# Side-chain requirements of a minibinder against a restriction-modification specificity protein

The site on this target, a type I restriction modification DNA specificity domain-containing protein from Mycoplasmatota, poses a problem of mixed chemistry. Aliphatic and aromatic side chains lie among charged ones on helices, while strand and loop segments offer further rings and polar groups. A binder must cover the nonpolar surface without stranding polar groups away from water.

Target sequence: MKKNQGFYTWIEGKVGDLFYLKRGKVILQNFIENNRGKFPVYSSQTENNGELGKINTYDFNGEFITWTTDGAHAGTIFYRNGKFSITDRCGIVEIKNLKLFDYFWTSKSLAMISKQYVNNSSANAKLMIHQLSDINFNFPCLKEQQKIGQLFYTLDKIVSLYERKINLFEKLENISCRICL

The binder is a 74-residue miniprotein with two main helices joined by a long loop.

Starting sequence: MTKADAKKLLAELKKAKSDLQDFFGSPPPADSEEFADLSPEERAIIAKRRAQYFNYGMGIIKILEKKAREVLAS

Predicted starting complex, target first:
Amino acid sequence: MKKNQGFYTWIEGKVGDLFYLKRGKVILQNFIENNRGKFPVYSSQTENNGELGKINTYDFNGEFITWTTDGAHAGTIFYRNGKFSITDRCGIVEIKNLKLFDYFWTSKSLAMISKQYVNNSSANAKLMIHQLSDINFNFPCLKEQQKIGQLFYTLDKIVSLYERKINLFEKLENISCRICL
Amino acid sequence: MTKADAKKLLAELKKAKSDLQDFFGSPPPADSEEFADLSPEERAIIAKRRAQYFNYGMGIIKILEKKAREVLAS
């Protein structure tokens, strides 16, 4: 049996080399009010799954990762699958090579590390493209990512199902995917 | 959340905990040629990363267990 860099080996690369990163565009509240529809607009908040509102158009369709760039919750990572838009307080992480990365696993892995890179030296906490780009990111093979991802997908479904019931009885208890600290 | 919901949640969390332990609780098989060729340093990196995922998943579970038990105790 030959030596191989198989199933259990973890490789390191920089986020900026592995993924495309870009920020959203200015989407004002009056634009949202004048163009109401069914497609979410994500911004820098974390309440309501990061949704600022809903409009009748979308800039993105499919699997993506978003991160919040500014504010008290800067560095929050979300898995997205659907039709949506983002404001300039939010960014996109797009996988360059789908043979190497699973979107859901990647979102969870980034969520475990992103907060430690947030710049808190000013009154407005920030995680900008250049800071995210420079993160050293460790990853296993795609099959391992998919197995880990399935486990955490199940946990996210449990959180989603019970978060609403907890919020209804306990008000704004801070329980969600973000409660992982 | 009702007490019935809390009991159901604890049952689902018990299964999720078992799944995390089954996946992350054992090292790769000792007879795996990939694992046998790794240096002690490479093995330590793998163990550290697997522990990070285990602790992340268990952190979520513990928070939800606490909420469910608070409901049952009320």

All structures here are computed, and every statement about binding is a prediction from a modeled interface, not a measurement. Each step mutates the reference, meaning the best design so far, and is compared with it.

## 1. Leu9 to Val

Per the model, Leu9 to Val appears to compromise binding severely. In the first helix, Leu9 rests against target Tyr162. Valine keeps that contact and adds target Ile158, but packing shifts elsewhere and binder Asp5 loses its salt bridge to target Lys165. The shorter, β-branched side chain may seat the helix differently. The reference is unchanged.

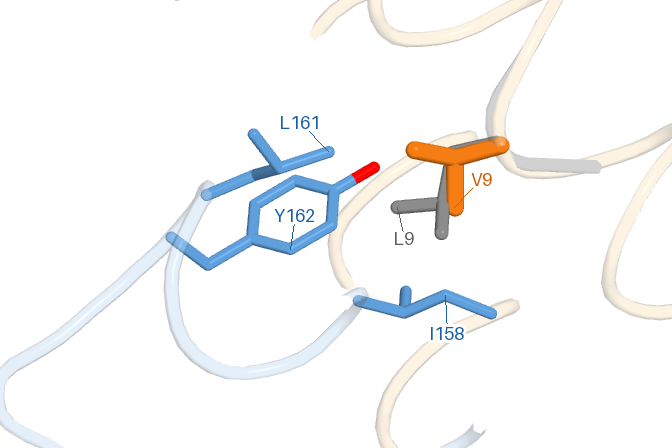
Leu9 to Val, with the old binder laid onto the new pose, the old side chain in gray, the new one in orange, and target Ile158, Leu161 and Tyr162 in blue. Dashes in these pictures mark polar contacts in a single prediction; only those that persist from model to model count as bonds in the text.

## 2. Asp37 to Gly

The Asp37 to Gly variant is predicted to be about as effective a binder as the reference. This loop aspartate only grazes target Lys3, and glycine makes no lasting contact, so there seems little to lose. Asp37 stays.

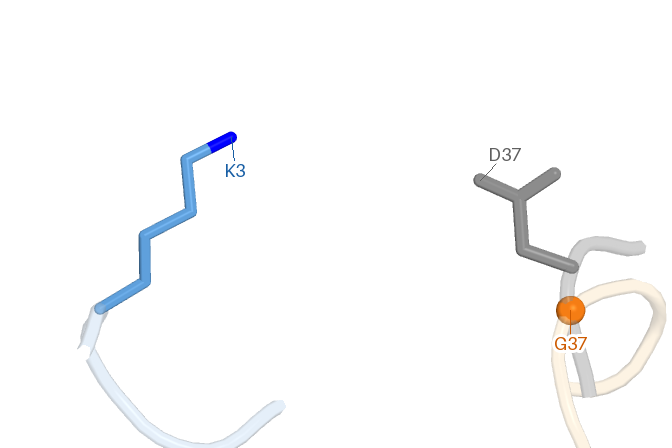
Asp37 to Gly, shown with target Lys3.

## 3. Leu20 to Val and Ile60 to Phe

With Leu20 to Val and Ile60 to Phe, the modeled interaction is greatly weakened. Both original residues, one on each helix, touch the target only lightly. Val20 now meets target Leu151 more fully, as Phe60 does Val159, and binder Glu34 gains hydrogen bonds to target Thr9. These gains do not explain the loss, and neither mutation is kept.

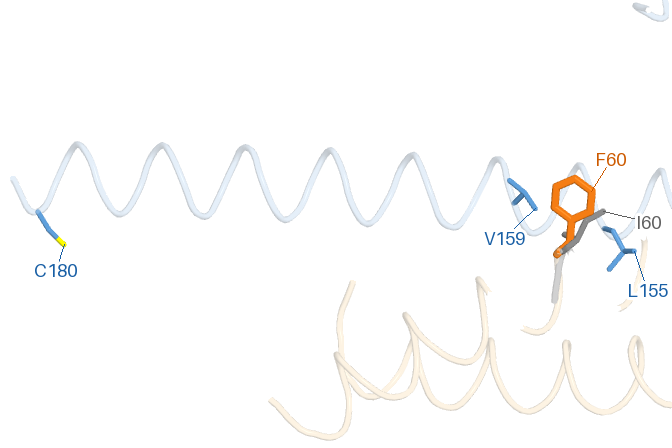
Ile60 to Phe, shown with target Leu155, Val159 and Cys180.

## 4. Ile46 to Val

In the calculations, Ile46 to Val appears to boost binding. This second-helix residue lies against target Trp10 before and after, and valine offers the same branched hydrocarbon shape with one carbon fewer. The contacts reveal no reason for the gain. Val46 enters the reference.

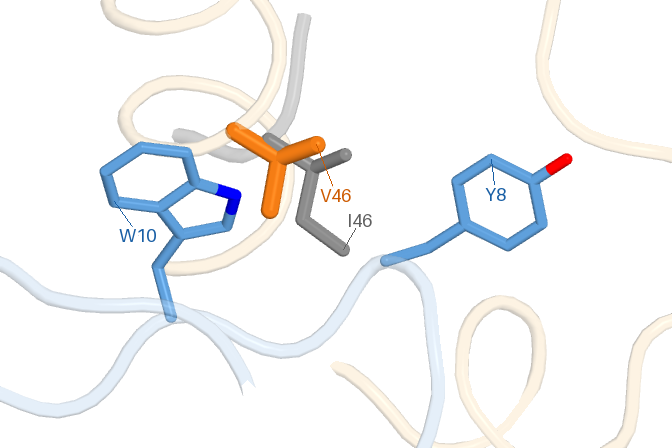
Ile46 to Val, shown with target Tyr8 and Trp10.

## 5. Leu13 to Tyr and Gly59 to Ile

The variant carrying Leu13 to Tyr and Gly59 to Ile is predicted to be a much weaker binder. In the first helix, Tyr13 loses leucine's faint contact with target Ile158. In the second, Ile59 reaches target Ile175, where glycine had no stable partner. The salt bridge from binder Asp5 to target Lys165 disappears, as does the contact of binder Phe23 with target Leu151, suggesting that added bulk displaces the helices. Both mutations are dropped.

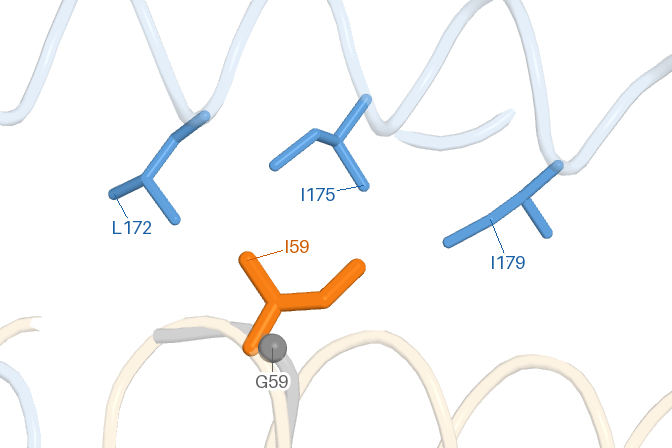
Gly59 to Ile, shown with target Leu172, Ile175 and Ile179.

## 6. Asp5 to His and Ile61 to Val

With Asp5 to His and Ile61 to Val, the computed interaction is weakened. His5 still lies against target Lys165 but lacks the negative charge for a salt bridge. In the second helix, the shorter Val61 nearly loses touch with target Leu155. Either loss could be responsible, and the reference stands.

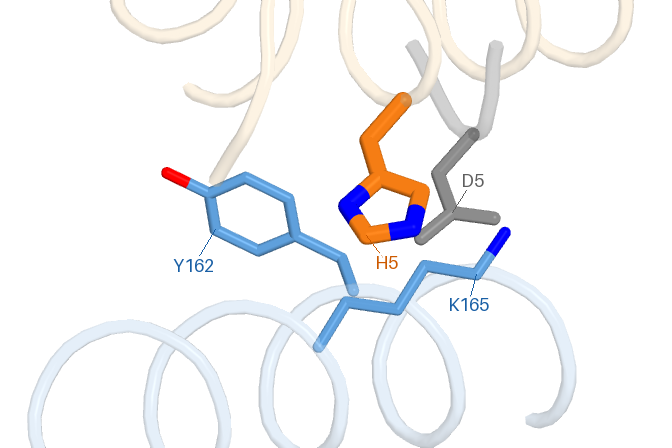
Asp5 to His, shown with target Tyr162 and Lys165.

## 7. Glu34 to Leu and Tyr56 to Trp

Per the model, Glu34 to Leu with Tyr56 to Trp appears to be neutral. Binder loop residue 34 exchanges target Gly6 for Tyr8. In the second helix, the larger ring of Trp56 keeps target Phe152 and adds Lys108 and Met112. The broader contact brings no evident net benefit, though the two effects could cancel. Neither mutation is retained.

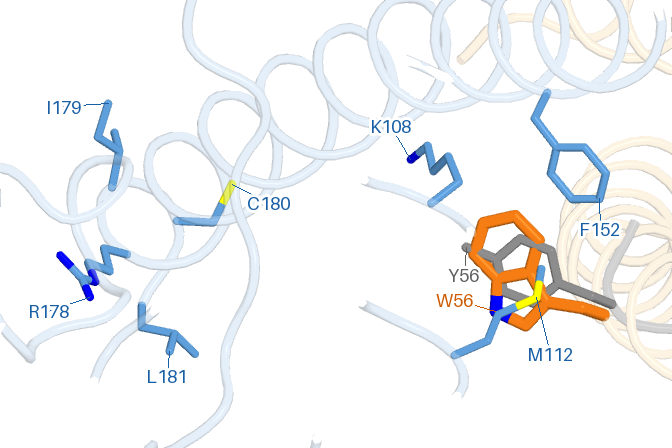
Tyr56 to Trp, shown with target residues including Lys108, Met112 and Phe152.

## 8. Asp19 to Tyr

The Asp19 to Tyr variant is expected to be a far weaker binder than the reference. Either side chain at this first-helix position merely brushes target Leu151. Elsewhere, binder Phe23 loses target Phe7 and Leu151, and binder Phe35 loses target Tyr8. The cost therefore seems indirect, arising from disturbed aromatic packing. Asp19 stays.

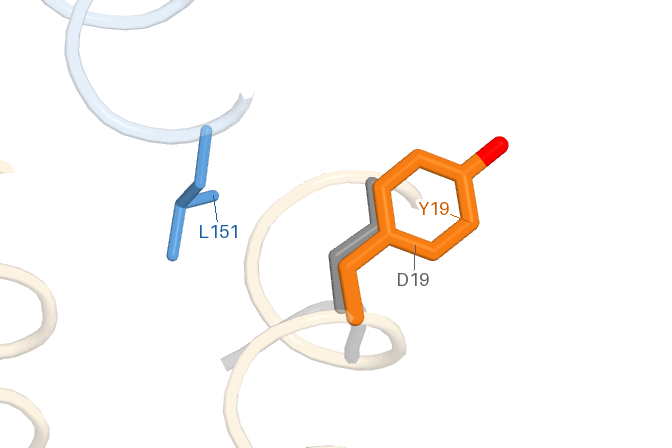
Asp19 to Tyr, shown with target Leu151.

## 9. Lys8 to Gln and Tyr53 to Asn

With Lys8 to Gln and Tyr53 to Asn, the modeled interaction is strengthened. In the second helix, Tyr53 sits among target Trp10, Trp105, Met112, Ile148 and Phe152, hydrogen bonding to Trp105 and Ser109. Asn53 keeps the Trp105 bond and the Met112 and Phe152 contacts, while binder Arg50 settles against target Trp10. A compact amide may satisfy the indole with less crowding.

In the first helix, Gln8 skims target Tyr162, whereas lysine had no regular partner. Neither mutation can be credited alone, and both enter the reference.

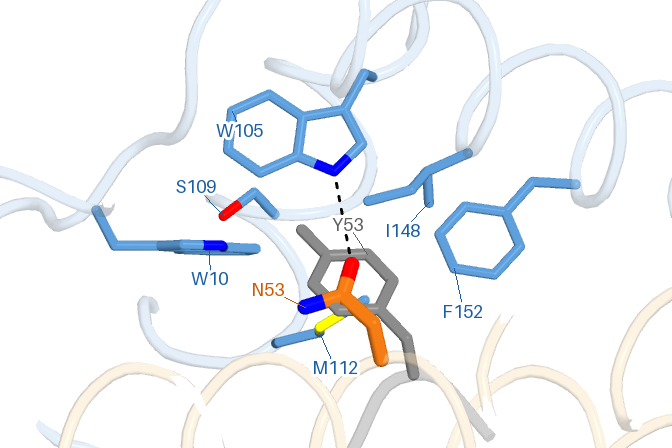
Tyr53 to Asn, shown with target Trp10, Trp105, Ser109, Met112, Ile148 and Phe152.

## 10. Asp19 to Ala and Ile60 to Ala

In the calculations, Asp19 to Ala with Ile60 to Ala appears to compromise binding severely. Both positions make only marginal contact before and after. Although some contacts form elsewhere, binder Val46 and Arg50 lose target Trp10, and Arg50 also loses target Tyr8. One or both original side chains may help maintain the binder's shape. The reference keeps both.

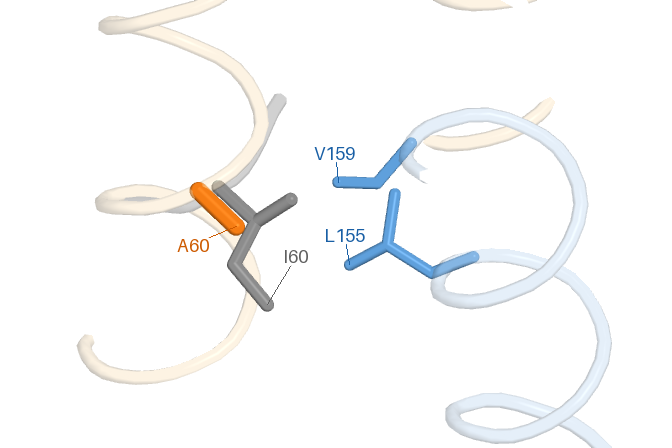
Ile60 to Ala, shown with target Leu155 and Val159.

## 11. Gln8 to Thr

The Gln8 to Thr variant is predicted to bind about as well as the reference. Both side chains are polar and uncharged, and both just reach target Tyr162, consistent with a tolerant position at the interface edge. Gln8 stays.

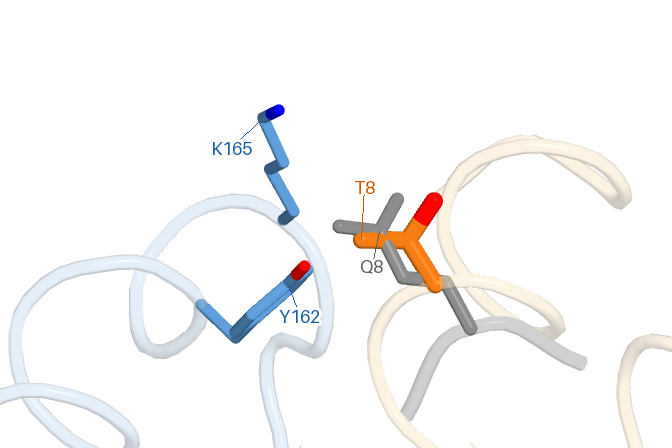
Gln8 to Thr, shown with target Tyr162 and Lys165.

## 12. Leu13 to Arg and Arg50 to Lys

With Leu13 to Arg and Arg50 to Lys, the computed interaction is greatly weakened. In the reference, Leu13 grazes target Ile158, while Arg50 in the second helix lies against target Tyr8 and Trp10 and forms a salt bridge with Glu144. The variant cannot be placed reliably on the target, so its contacts are unknown. A charge replacing Leu13 might disrupt helix packing, but lysine could also contribute. Both mutations are dropped.

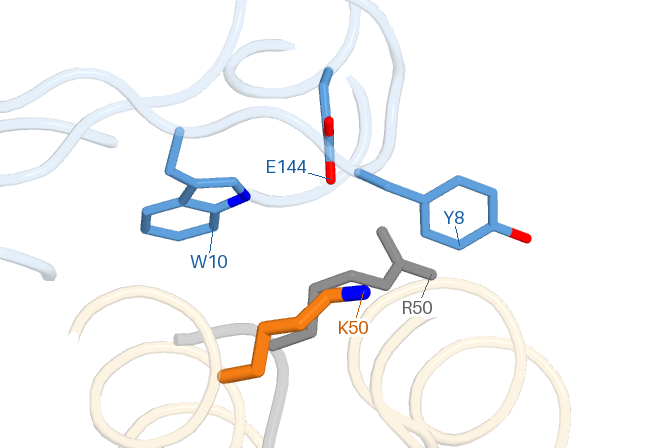
Arg50 to Lys, shown with target Tyr8, Trp10 and Glu144.

## 13. Leu9 to Tyr and Gln52 to Thr

Per the model, Leu9 to Tyr with Gln52 to Thr appears to impair binding sharply. Leu9 contacts target Tyr162 in the reference, and Gln52 in the second helix contacts target Met112. The variant's binding geometry is too uncertain to interpret. Tyrosine's bulk and threonine's low helix propensity are both plausible causes. The reference stands.

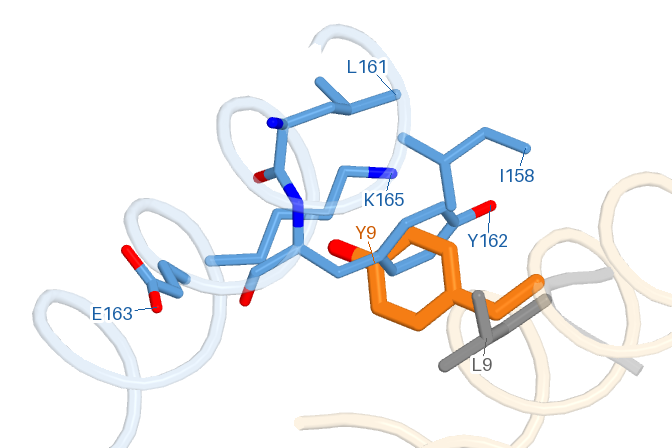
Leu9 to Tyr, with the variant laid onto the earlier design's pose, near target residues including Ile158, Tyr162 and Lys165.

## 14. Leu9 to Phe and Ile60 to Leu

The variant carrying Leu9 to Phe and Ile60 to Leu is predicted to be a much weaker binder. Phe9 keeps target Tyr162, and Leu60 engages target Leu155. However, binder Leu20 and Arg50 lose target Leu151 and Trp10, respectively, and binder Asn53 loses its hydrogen bond to target Trp105. Neither mutation is kept. Smaller and larger residues at binder position 9 both accompany large losses, suggesting that shape matters there, although only valine is tested alone.

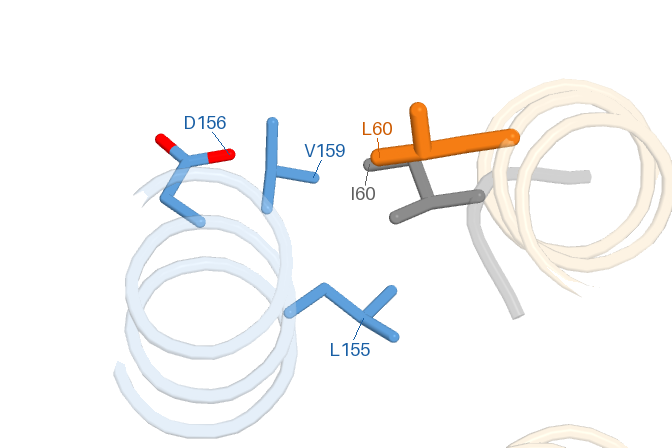
Ile60 to Leu, shown with target Leu155, Asp156 and Val159.

## 15. Arg49 to Gly

In the Arg49 to Gly variant, the modeled interaction is strengthened. From the second helix, Arg49 lies against target Trp10 and Asn138 and hydrogen bonds to the latter, whereas glycine scarcely reaches either. Binder Ile45 takes over, meeting target Trp10 and Ile11 and forming a backbone hydrogen bond with Asn138. Removing the long side chain may let the helix approach these residues more closely. Gly49 enters the reference.

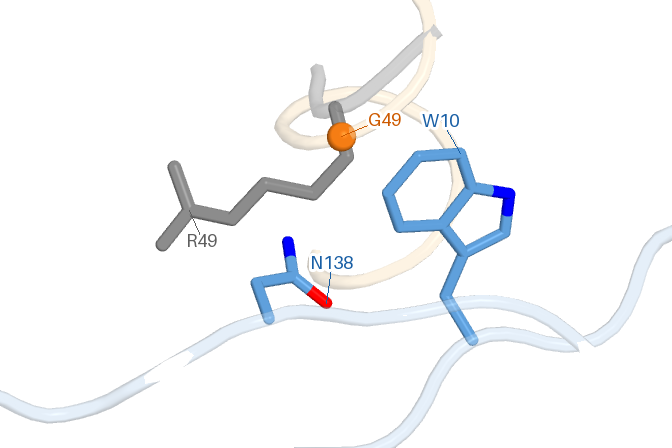
Arg49 to Gly, shown with target Trp10 and Asn138.

## 16. Pro27 to Leu and Val46 to Ile

In the calculations, Pro27 to Leu with Val46 to Ile appears to boost binding. In the loop, Pro27 has no persistent contact, but leucine reaches the ring of target Tyr8. Ile46 touches target Thr9 and Trp10, as valine does. Binder Phe35 gains target Tyr8 and Thr9, and binder Arg50 trades its salt bridge with target Glu144 for a hydrogen bond to the Tyr8 backbone. Better coverage of this target loop may explain the gain, though neither mutation is isolated. Both are carried forward, reversing step 4.

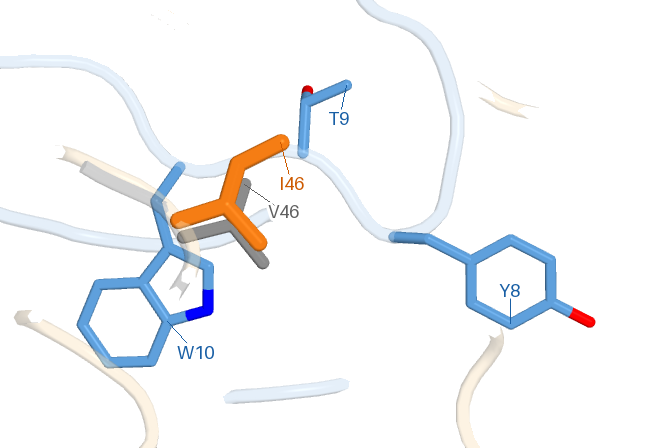
Val46 to Ile, shown with target Tyr8, Thr9 and Trp10.

## 17. Leu27 to Pro and Ile45 to Glu

The variant carrying Leu27 to Pro and Ile45 to Glu is expected to be a weaker binder. Proline gives up the contact with target Tyr8. Glu45 hydrogen bonds to target Asn138, but it loses isoleucine's packing against target Trp10 and Ile11 and brings a negative charge near target Glu12. Lost nonpolar contact and repulsion could both contribute. The reference is unchanged.

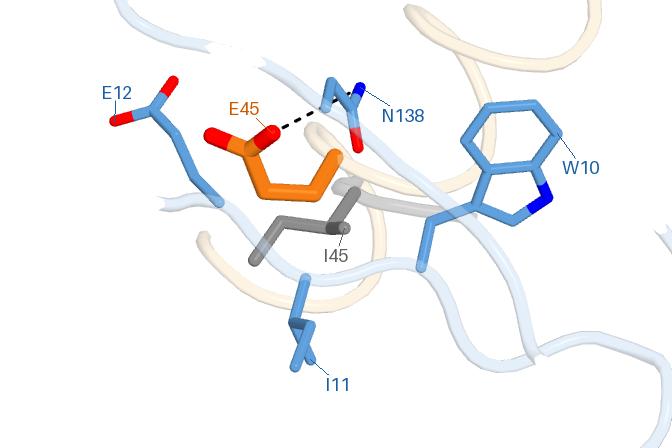
Ile45 to Glu, shown with target Trp10, Ile11, Glu12 and Asn138.

## 18. Arg50 to Gln

In the Arg50 to Gln variant, the computed interaction is essentially preserved. Arginine hydrogen bonds to the backbone of target Tyr8 and rests on Trp10, while glutamine makes only glancing contact with either. Those arginine contacts seem to add little net benefit here, perhaps because partly burying a charge offsets them. Arg50 stays.

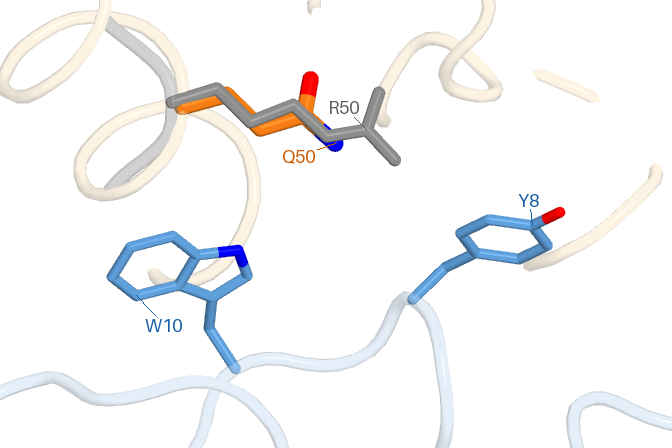
Arg50 to Gln, shown with target Tyr8 and Trp10.

## The resulting design

The best design overall is the reference established in step 16. It differs from the start by Lys8 to Gln, Pro27 to Leu, Arg49 to Gly and Tyr53 to Asn. Its predicted binding is far better than that of the start, and its interface is modeled with confidence.

Final sequence: MTKADAKQLLAELKKAKSDLQDFFGSLPPADSEEFADLSPEERAIIAKGRAQNFNYGMGIIKILEKKAREVLAS

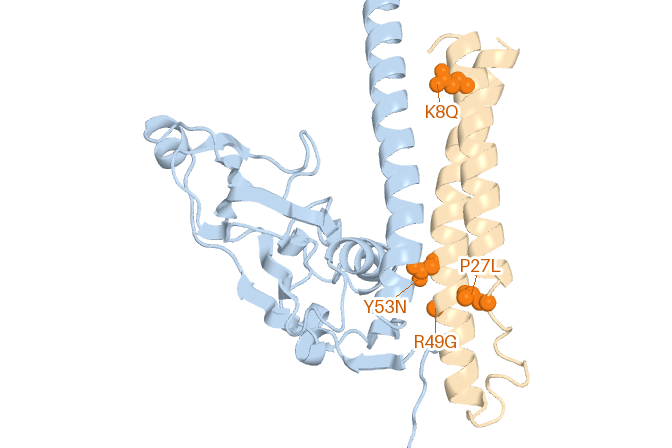
The whole final complex, with the target in pale blue, the binder in pale orange and the side chains that differ from the start as orange spheres.

## What the target wants from a binder

Along the target's helices, the predictions favor a closely fitted nonpolar surface. Binder Leu9 meets target Tyr162, binder Leu20, Phe23 and Phe24 cover target Ile148 and Leu151, and binder Ile60 and Ile61 meet target Leu155. An aromatic residue at binder position 56 covers target Met112 and Phe152. The favored polar partners are an acid at binder position 5 for target Lys165 and a small amide at 53 for target Trp105, though both preferences rest on paired mutations.

Around target Tyr8 through Ile11, the predictions favor hydrophobic side chains at binder positions 27, 35, 45 and 46, with glycine in preference to arginine at 49. Binder positions 8, 37 and 50 tolerate the single substitutions tested.

The predictions most clearly disfavor valine at binder position 9 and tyrosine at 19. Paired mutations also argue, less certainly, against replacing binder Leu13 or Ile60, putting a ring at 9, or placing an acid at 45 near target Glu12. Added contacts alone are a poor guide, since the favored designs cover the target's loop while largely preserving the fit along its helices.